Researcher: This site on a bacterial NIPSNAP domain-containing protein mixes aromatic and aliphatic side chains with charged ones, so a binder has to cover greasy patches without stranding their polar neighbours. Our binder is a nanobody, and both chains are numbered sequentially, without an antibody scheme.

Target: MLIPPAVDATNRCYGKFGDAYQWSGIMRIVELLQYTLEPGTGQEFHLVMVEISAHLHNQAGIDVVAFGCSLHDEDSYYLLRAFDDIEHMKASQEAFYGSEAWQKGPRQAIIERIKASVKSIMNLPETVIDGLRN

Starting nanobody: EVQLVESGGGLVQPGGSLRLSCAASGFTFSILGMGWFRQAPGQEREFVALITRFSGGTDYEDSAKGRFTISRDNAKNTVYLQMNSLKPEDTGVYFCAARSILTGKGGVKFYWGQGTQVTVSS

In silico complex, binder last:
Amino acid sequence: MLIPPAVDATNRCYGKFGDAYQWSGIMRIVELLQYTLEPGTGQEFHLVMVEISAHLHNQAGIDVVAFGCSLHDEDSYYLLRAFDDIEHMKASQEAFYGSEAWQKGPRQAIIERIKASVKSIMNLPETVIDGLRN
Amino acid sequence: EVQLVESGGGLVQPGGSLRLSCAASGFTFSILGMGWFRQAPGQEREFVALITRFSGGTDYEDSAKGRFTISRDNAKNTVYLQMNSLKPEDTGVYFCAARSILTGKGGVKFYWGQGTQVTVSS
Repeated sequence: MLIPPAVDATNRCYGKFGDAYQWSGIMRIVELLQYTLEPGTGQEFHLVMVEISAHLHNQAGIDVVAFGCSLHDEDSYYLLRAFDDIEHMKASQEAFYGSEAWQKGPRQAIIERIKASVKSIMNLPETVIDGLRN
Repeated sequence: EVQLVESGGGLVQPGGSLRLSCAASGFTFSILGMGWFRQAPGQEREFVALITRFSGGTDYEDSAKGRFTISRDNAKNTVYLQMNSLKPEDTGVYFCAARSILTGKGGVKFYWGQGTQVTVSS
């Protein structure tokens, strides 16, 4: 990965990110999902996320920002996904979860392990989103 | 092979207009947004404008607001910059940039075009 210098000639202070060409404080929305998983399944759930589900998301053009087991409880799990706006999120998720790749792929393994789900949707600047990536 | 190909630069008098185009090809994963930077002689590249892929949200550097308009044609993976009321300080090489998902595991990367010269001079 190449990280060129931050572009600061405009005095807008576009953030430092990957290859270092941040363009703005443009706002995007972030969906934070918090799952309570079936007891003892957190590591298996994470393997399905890493090996299958995150790949499918990225192939579908969904920006999976961060995900993992919570430090306090391996059976508590977080997932951050970013979208341009609410309409993009709804359309993207409908298309993704309706897709054959999801339904015949990881769907069963994922949903059978989720006991409960809570979500929050928030506006964040692109630079903050990039700082959250893991 | 990822490519960003700019066109539409040239020489124009102050107050004139130019329309830049940038066609993207060779991306394996989704482009999340595209934009324009410019570089004057002896200066760092500076942000000019961007447009997000899916919603079409835009942002502009202060001096471009009201004069430049960025737009896109997602079917052609192409972004345009309509530049009106050009000033000598707009002179420089204009680079197309694209932000894209990097791998199947995620991450993001910026990609750059070769640049197209814009000269505003009487």

Modeller: The structures and binding outcomes here are all computed predictions, with nothing measured.

Researcher: How does a variant with A97→V and F110→W, both in CDR3, bind compared with the start?

Modeller: It is predicted to bind more weakly, so the start stays. Binder A97 grazes target W23, while F110 lies against target Y21, Q22 and W23. Larger side chains may crowd this patch, but the variant has no reliable pose to confirm that.

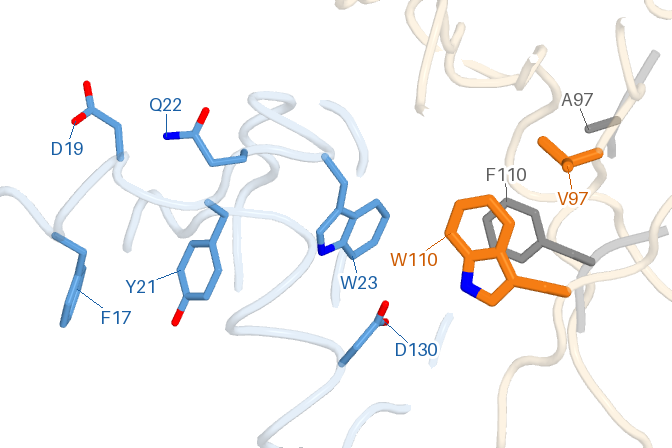
Binder F110→W and A97→V near target Y21, Q22 and W23, with old side chains gray, new ones orange and target residues blue. Only one of the repeated predictions is pictured each time, with dashes for its possible hydrogen bonds; some don't hold up in repeat predictions, and the text doesn't count them.

Researcher: Would adopting G33→M in CDR1 and G57→R in CDR2 improve our hit?

Modeller: Yes, the predicted improvement is large, and both carry forward. The glycines hardly reach the target. M33 now rests on target W23 and R28, and R57 hydrogen-bonds to the backbone of target M27 and D84. Both plausibly fill empty space, though the pose also shifts and neither earns separate credit.

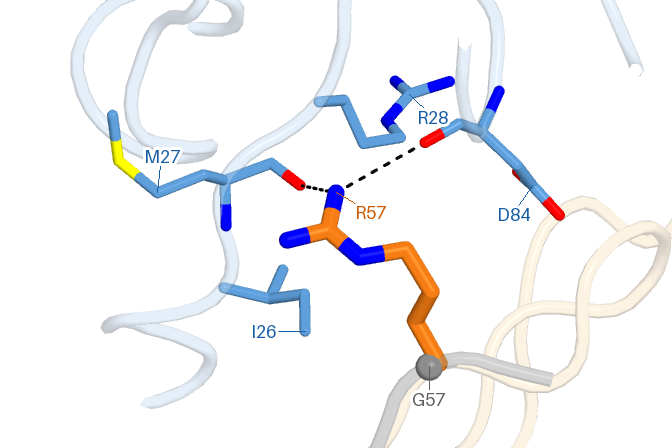
Binder G57→R near target I26, M27, R28 and D84.

Researcher: Characterise the outcome of R53→G in CDR2 with R99→T in CDR3.

Modeller: Predicted binding is severely impaired, and neither is kept. R53 only brushes target D84, but R99 leans on target W23 and forms salt bridges with target E126 and D130. Threonine cannot replace that charge pairing, although without a dependable pose either substitution could be responsible.

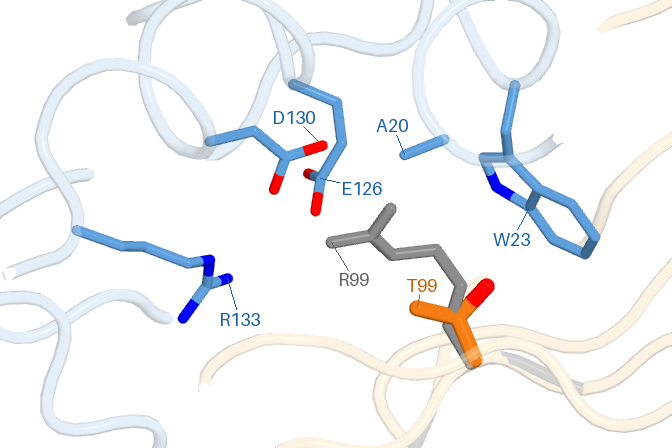
Binder R99→T, laid onto the earlier pose, near target W23, E126 and D130.

Researcher: How does L32→R in CDR1 with T103→V in CDR3 compare with the best design so far?

Modeller: It is expected to bind far more weakly and is dropped. L32 sits against target D63, while T103 skims target N58. An arginine near an aspartate sounds attractive, but target R28 is also nearby and might repel it. That is conjecture, since the variant cannot be placed confidently.

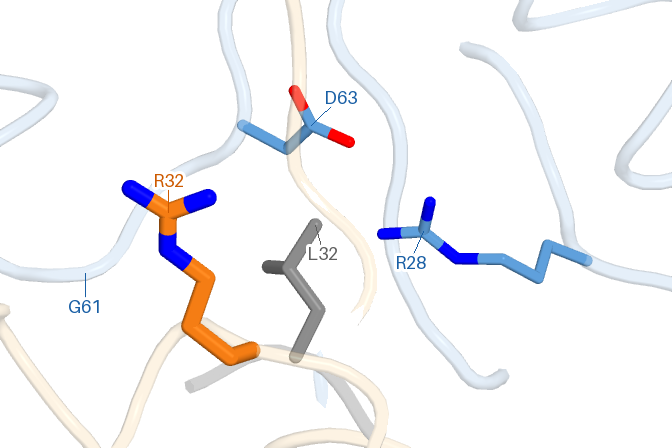
Binder L32→R near target R28, G61 and D63.

Researcher: Would L32→K with I101→K in CDR3 be an improvement?

Modeller: No, it is a large predicted setback, so both are discarded. L32 and I101 meet at target D63, with I101 also covering target N58 and G61. No trustworthy pose emerges. This patch may prefer nonpolar cover to long charged side chains.

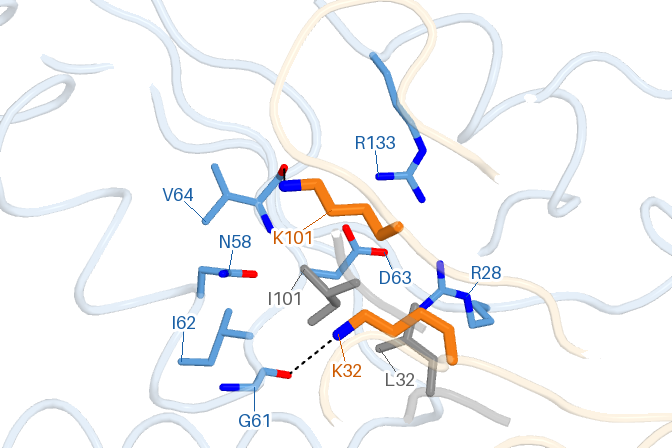
Binder I101→K and L32→K near target N58, G61 and D63.

Researcher: What is the outcome of S30→N in CDR1 with G106→T in CDR3?

Modeller: Predicted binding improves, and both carry forward. S30 has no steady contact, and N30 merely grazes target N58. Where G106 skims target V64 and V65, T106 nestles against them and target F67, and hydrogen-bonds to target R133 and N134. The contacts point toward threonine, but its effect is not isolated.

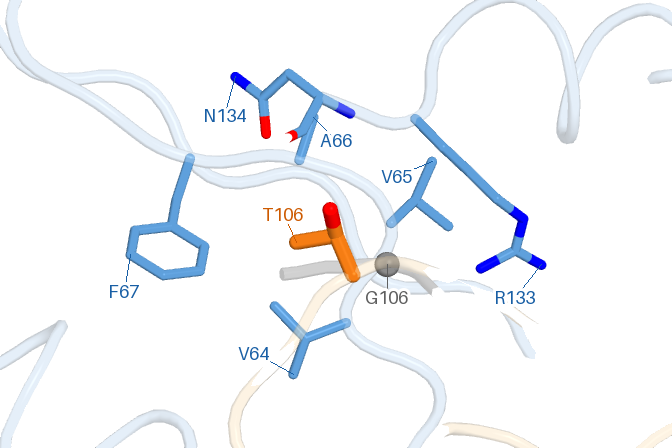
Binder G106→T near target V64, V65, F67, R133 and N134.

Researcher: Describe how the variant with T52→L in CDR2 and F110→D binds.

Modeller: It is modelled as binding more tightly and becomes the best design so far. L52 gives up threonine's hydrogen bond to target D84, but still touches target I26 and D84 and reaches target R28. D110 keeps phenylalanine's contact with target W23 and adds a hydrogen bond, for which the indole NH is a natural donor. Either change could supply the gain.

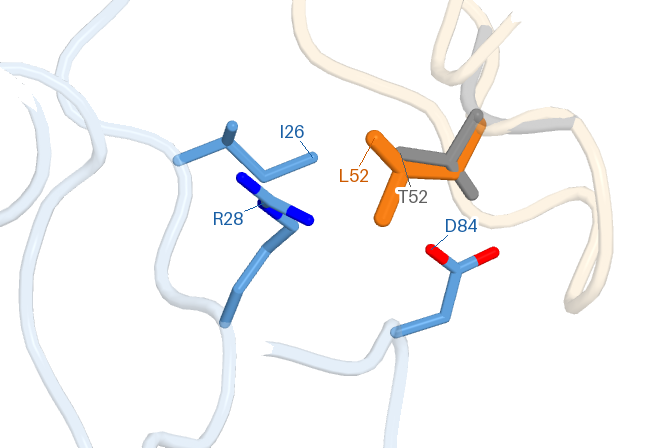
Binder T52→L near target I26, R28 and D84.

Researcher: Would switching to N30→S and T106→L help?

Modeller: No, it is a lateral change in the predictions and is not adopted. S30 loses only faint contacts. L106 covers target V64 and F67 as threonine does and adds target A54, suggesting that extra bulk here offers little.

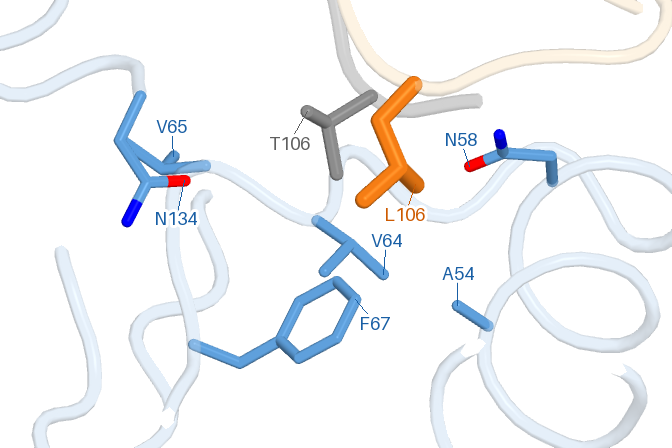
Binder T106→L near target A54, V64 and F67.

Researcher: Characterise G107→T with D110→S, both in CDR3.

Modeller: Predicted binding is essentially unchanged, so neither is taken up. Binder position 107 stays peripheral. S110 retains the hydrogen bond to target W23 and also bonds to target D19, while binder I101 loses target N58 and G61. The gains and losses may cancel.

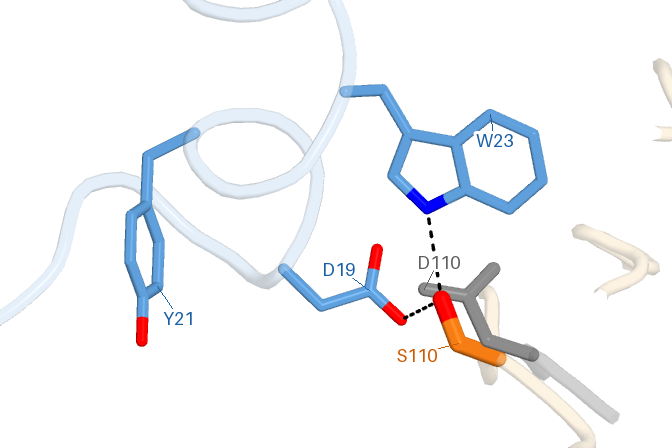
Binder D110→S near target D19, Y21 and W23.

Researcher: How does M33→S with G107→V compare?

Modeller: It is expected to bind about as well as the best design so far, which stays. M33 lies against target W23 and E126, whereas S33 scarcely reaches that tryptophan. V107 trades glancing contacts for another at target F17. Methionine's bulk appears dispensable in this pairing.

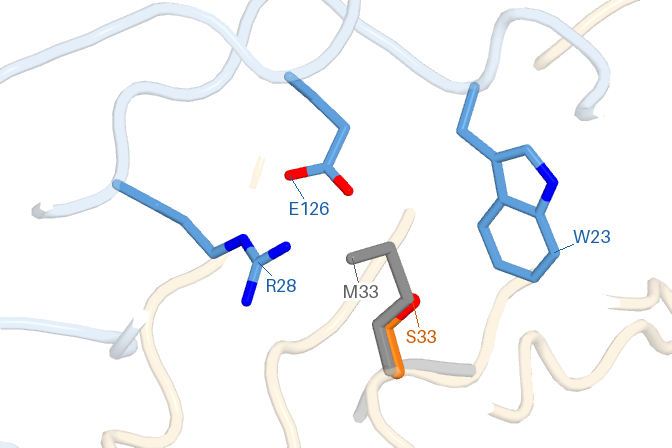
Binder M33→S near target W23, R28 and E126.

Researcher: Would L52→Y with D110→E improve our hit?

Modeller: No, a large setback is predicted, and both are dropped. Y52 keeps leucine's partners and adds a hydrogen bond to the backbone of target M27, while E110 still bonds to target W23. Those contacts do not explain the loss. Binder F47 and D59 both lose target S24, so the larger residues may disturb their surroundings.

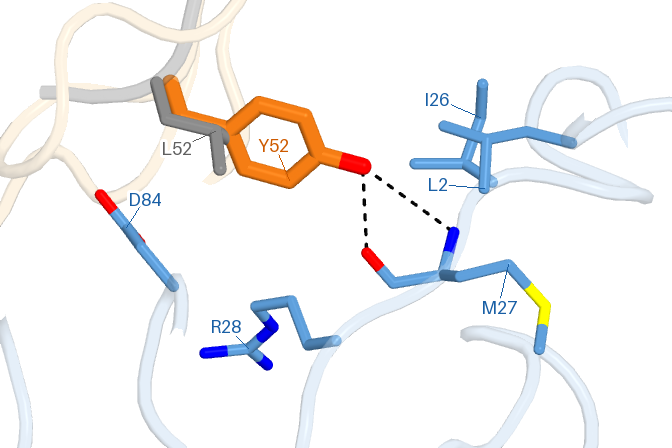
Binder L52→Y near target I26, M27, R28 and D84.

Researcher: What is the outcome of L50→K with F54→M, both in CDR2?

Modeller: Computed binding is severely impaired, and neither is kept. L50 spans target W23 and I26. K50 loses the isoleucine and bonds to the backbone of target S24, perhaps poor payment for burying a charge. M54 keeps target H88 and the backbone bond to target D84, but loses phenylalanine's packing on that aspartate, which may also matter.

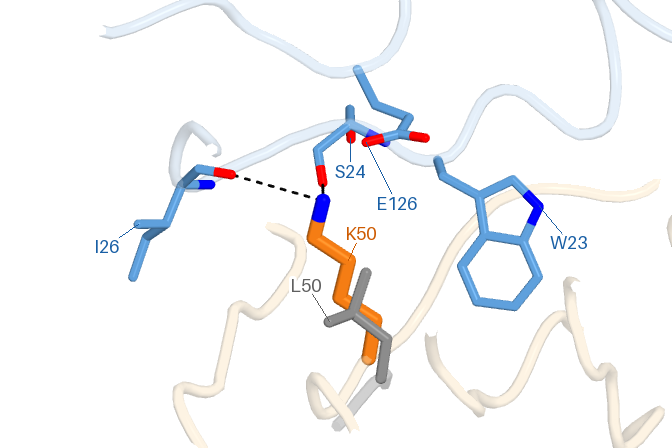
Binder L50→K near target W23, S24 and I26.

Researcher: Describe how the variant with L52→R and the CDR3 substitution K105→R binds.

Modeller: It is predicted to bind much like the best design so far, which stands. R52 trades leucine's contacts with target I26 and R28 for a hydrogen bond to the backbone of target M27. Binder R57 loses its own bond there, so one arginine may simply replace another. R105 bonds to target N58 through its backbone, as lysine does.

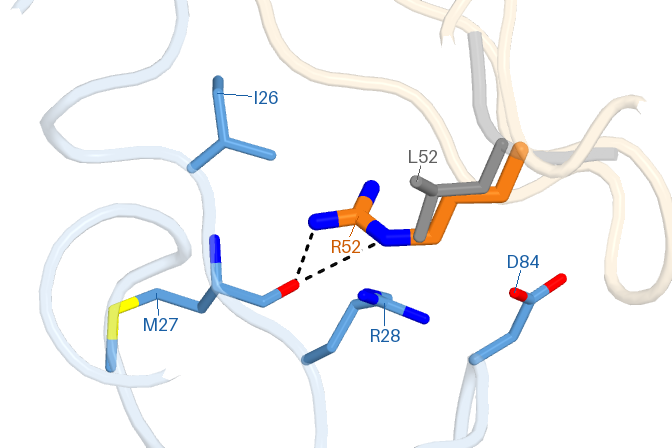
Binder L52→R near target I26, M27, R28 and D84.

Researcher: Would M33→A with R53→G be a step forward?

Modeller: No, it is a large predicted setback and is set aside. A33 keeps target W23 but loses target E126, and binder position 53 only grazes target D84 either way, so the contacts explain little. Since serine is tolerated at 33 and both variants with G53 fare badly, I suspect glycine loosens CDR2, though no variant isolates it.

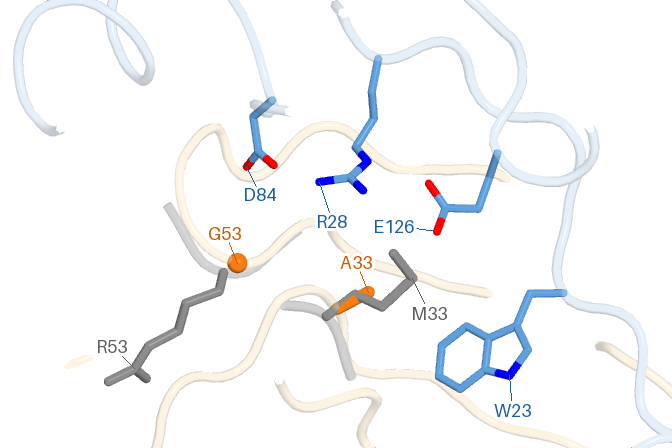
Binder M33→A and R53→G near target W23, R28, D84 and E126.

Researcher: Characterise L52→R paired with T106→L.

Modeller: Modelled binding is about unchanged, and the pair is not adopted. R52 again bonds to the backbone of target M27 as binder R57 lets go, and L106 preserves threonine's contacts with target V64 and F67. Both look like even exchanges.

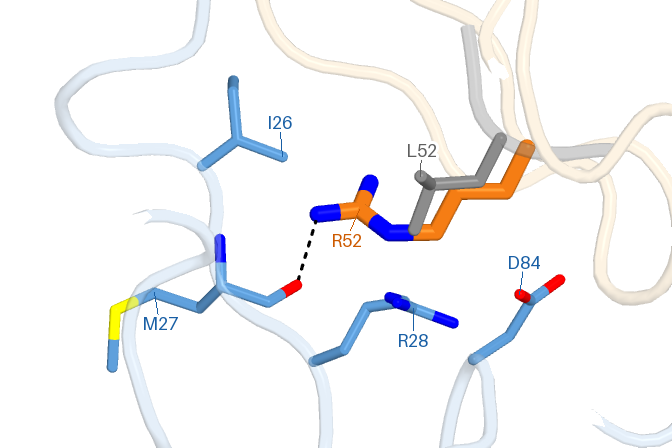
Binder L52→R beside target I26, M27, R28 and D84.

Researcher: How does L52→R with F54→K compare?

Modeller: It is expected to bind about equally, so the best design so far stays. R52 makes the same trade. K54 loses phenylalanine's contacts with target D84 but still rests on target H88, possibly through its aliphatic stem. An aromatic ring seems unnecessary there, at least alongside R52.

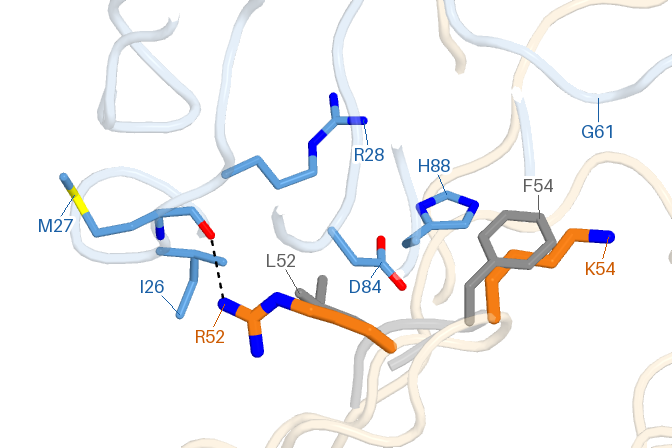
Binder L52→R and F54→K near target M27, D84 and H88.

Researcher: Would L50→S with D110→T improve our hit?

Modeller: No, the prediction is a lateral change, and neither carries forward. S50 keeps target W23 but loses target I26. T110 retains aspartate's hydrogen bond to target W23 and also bonds to target D19, which may compensate.

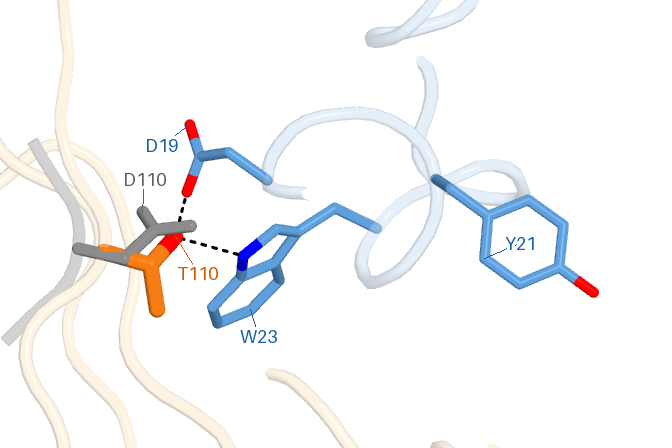
Binder D110→T near target D19, Y21 and W23.

Researcher: Which design is best overall?

Modeller: The one carrying S30→N, G33→M, T52→L, G57→R, G106→T and F110→D. It has a confidently modelled interface and is predicted to bind far better than the start.

Final nanobody: EVQLVESGGGLVQPGGSLRLSCAASGFTFNILMMGWFRQAPGQEREFVALILRFSGRTDYEDSAKGRFTISRDNAKNTVYLQMNSLKPEDTGVYFCAARSILTGKTGVKDYWGQGTQVTVSS

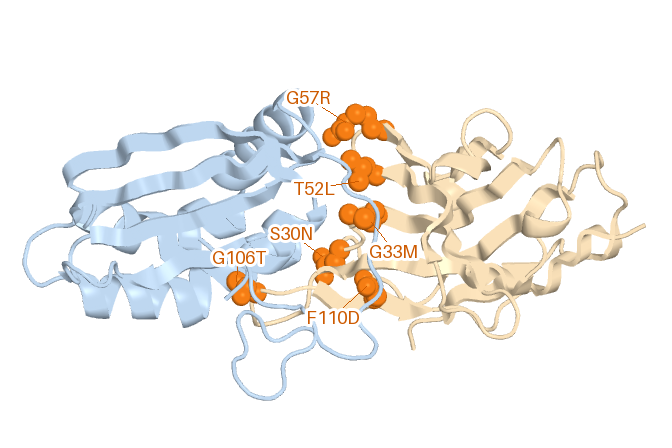
The final complex, with the target pale blue, the binder pale orange and side chains that differ from the start as orange spheres.

Researcher: What does this target want from a binder?

Modeller: The predictions favor surrounding target W23 with side chains such as binder M33, F37, F47 and L50, plus a small hydrogen-bonding residue at 110, whether aspartate, serine or threonine. They favor keeping binder R99 paired with target E126 and D130, and nonpolar L32 and I101 over target D63. Binder R57 suits the target backbone at M27 and D84, with leucine or arginine nearby at binder position 52. Threonine or leucine at 106 covers target V64 and F67.

Because the substitutions come in pairs, the warnings are provisional. On the binder, the predictions argue against positive charge at 32, 50 or 101, removing the arginines at 53 and 99, and pairing V97 with W110 or Y52 with E110.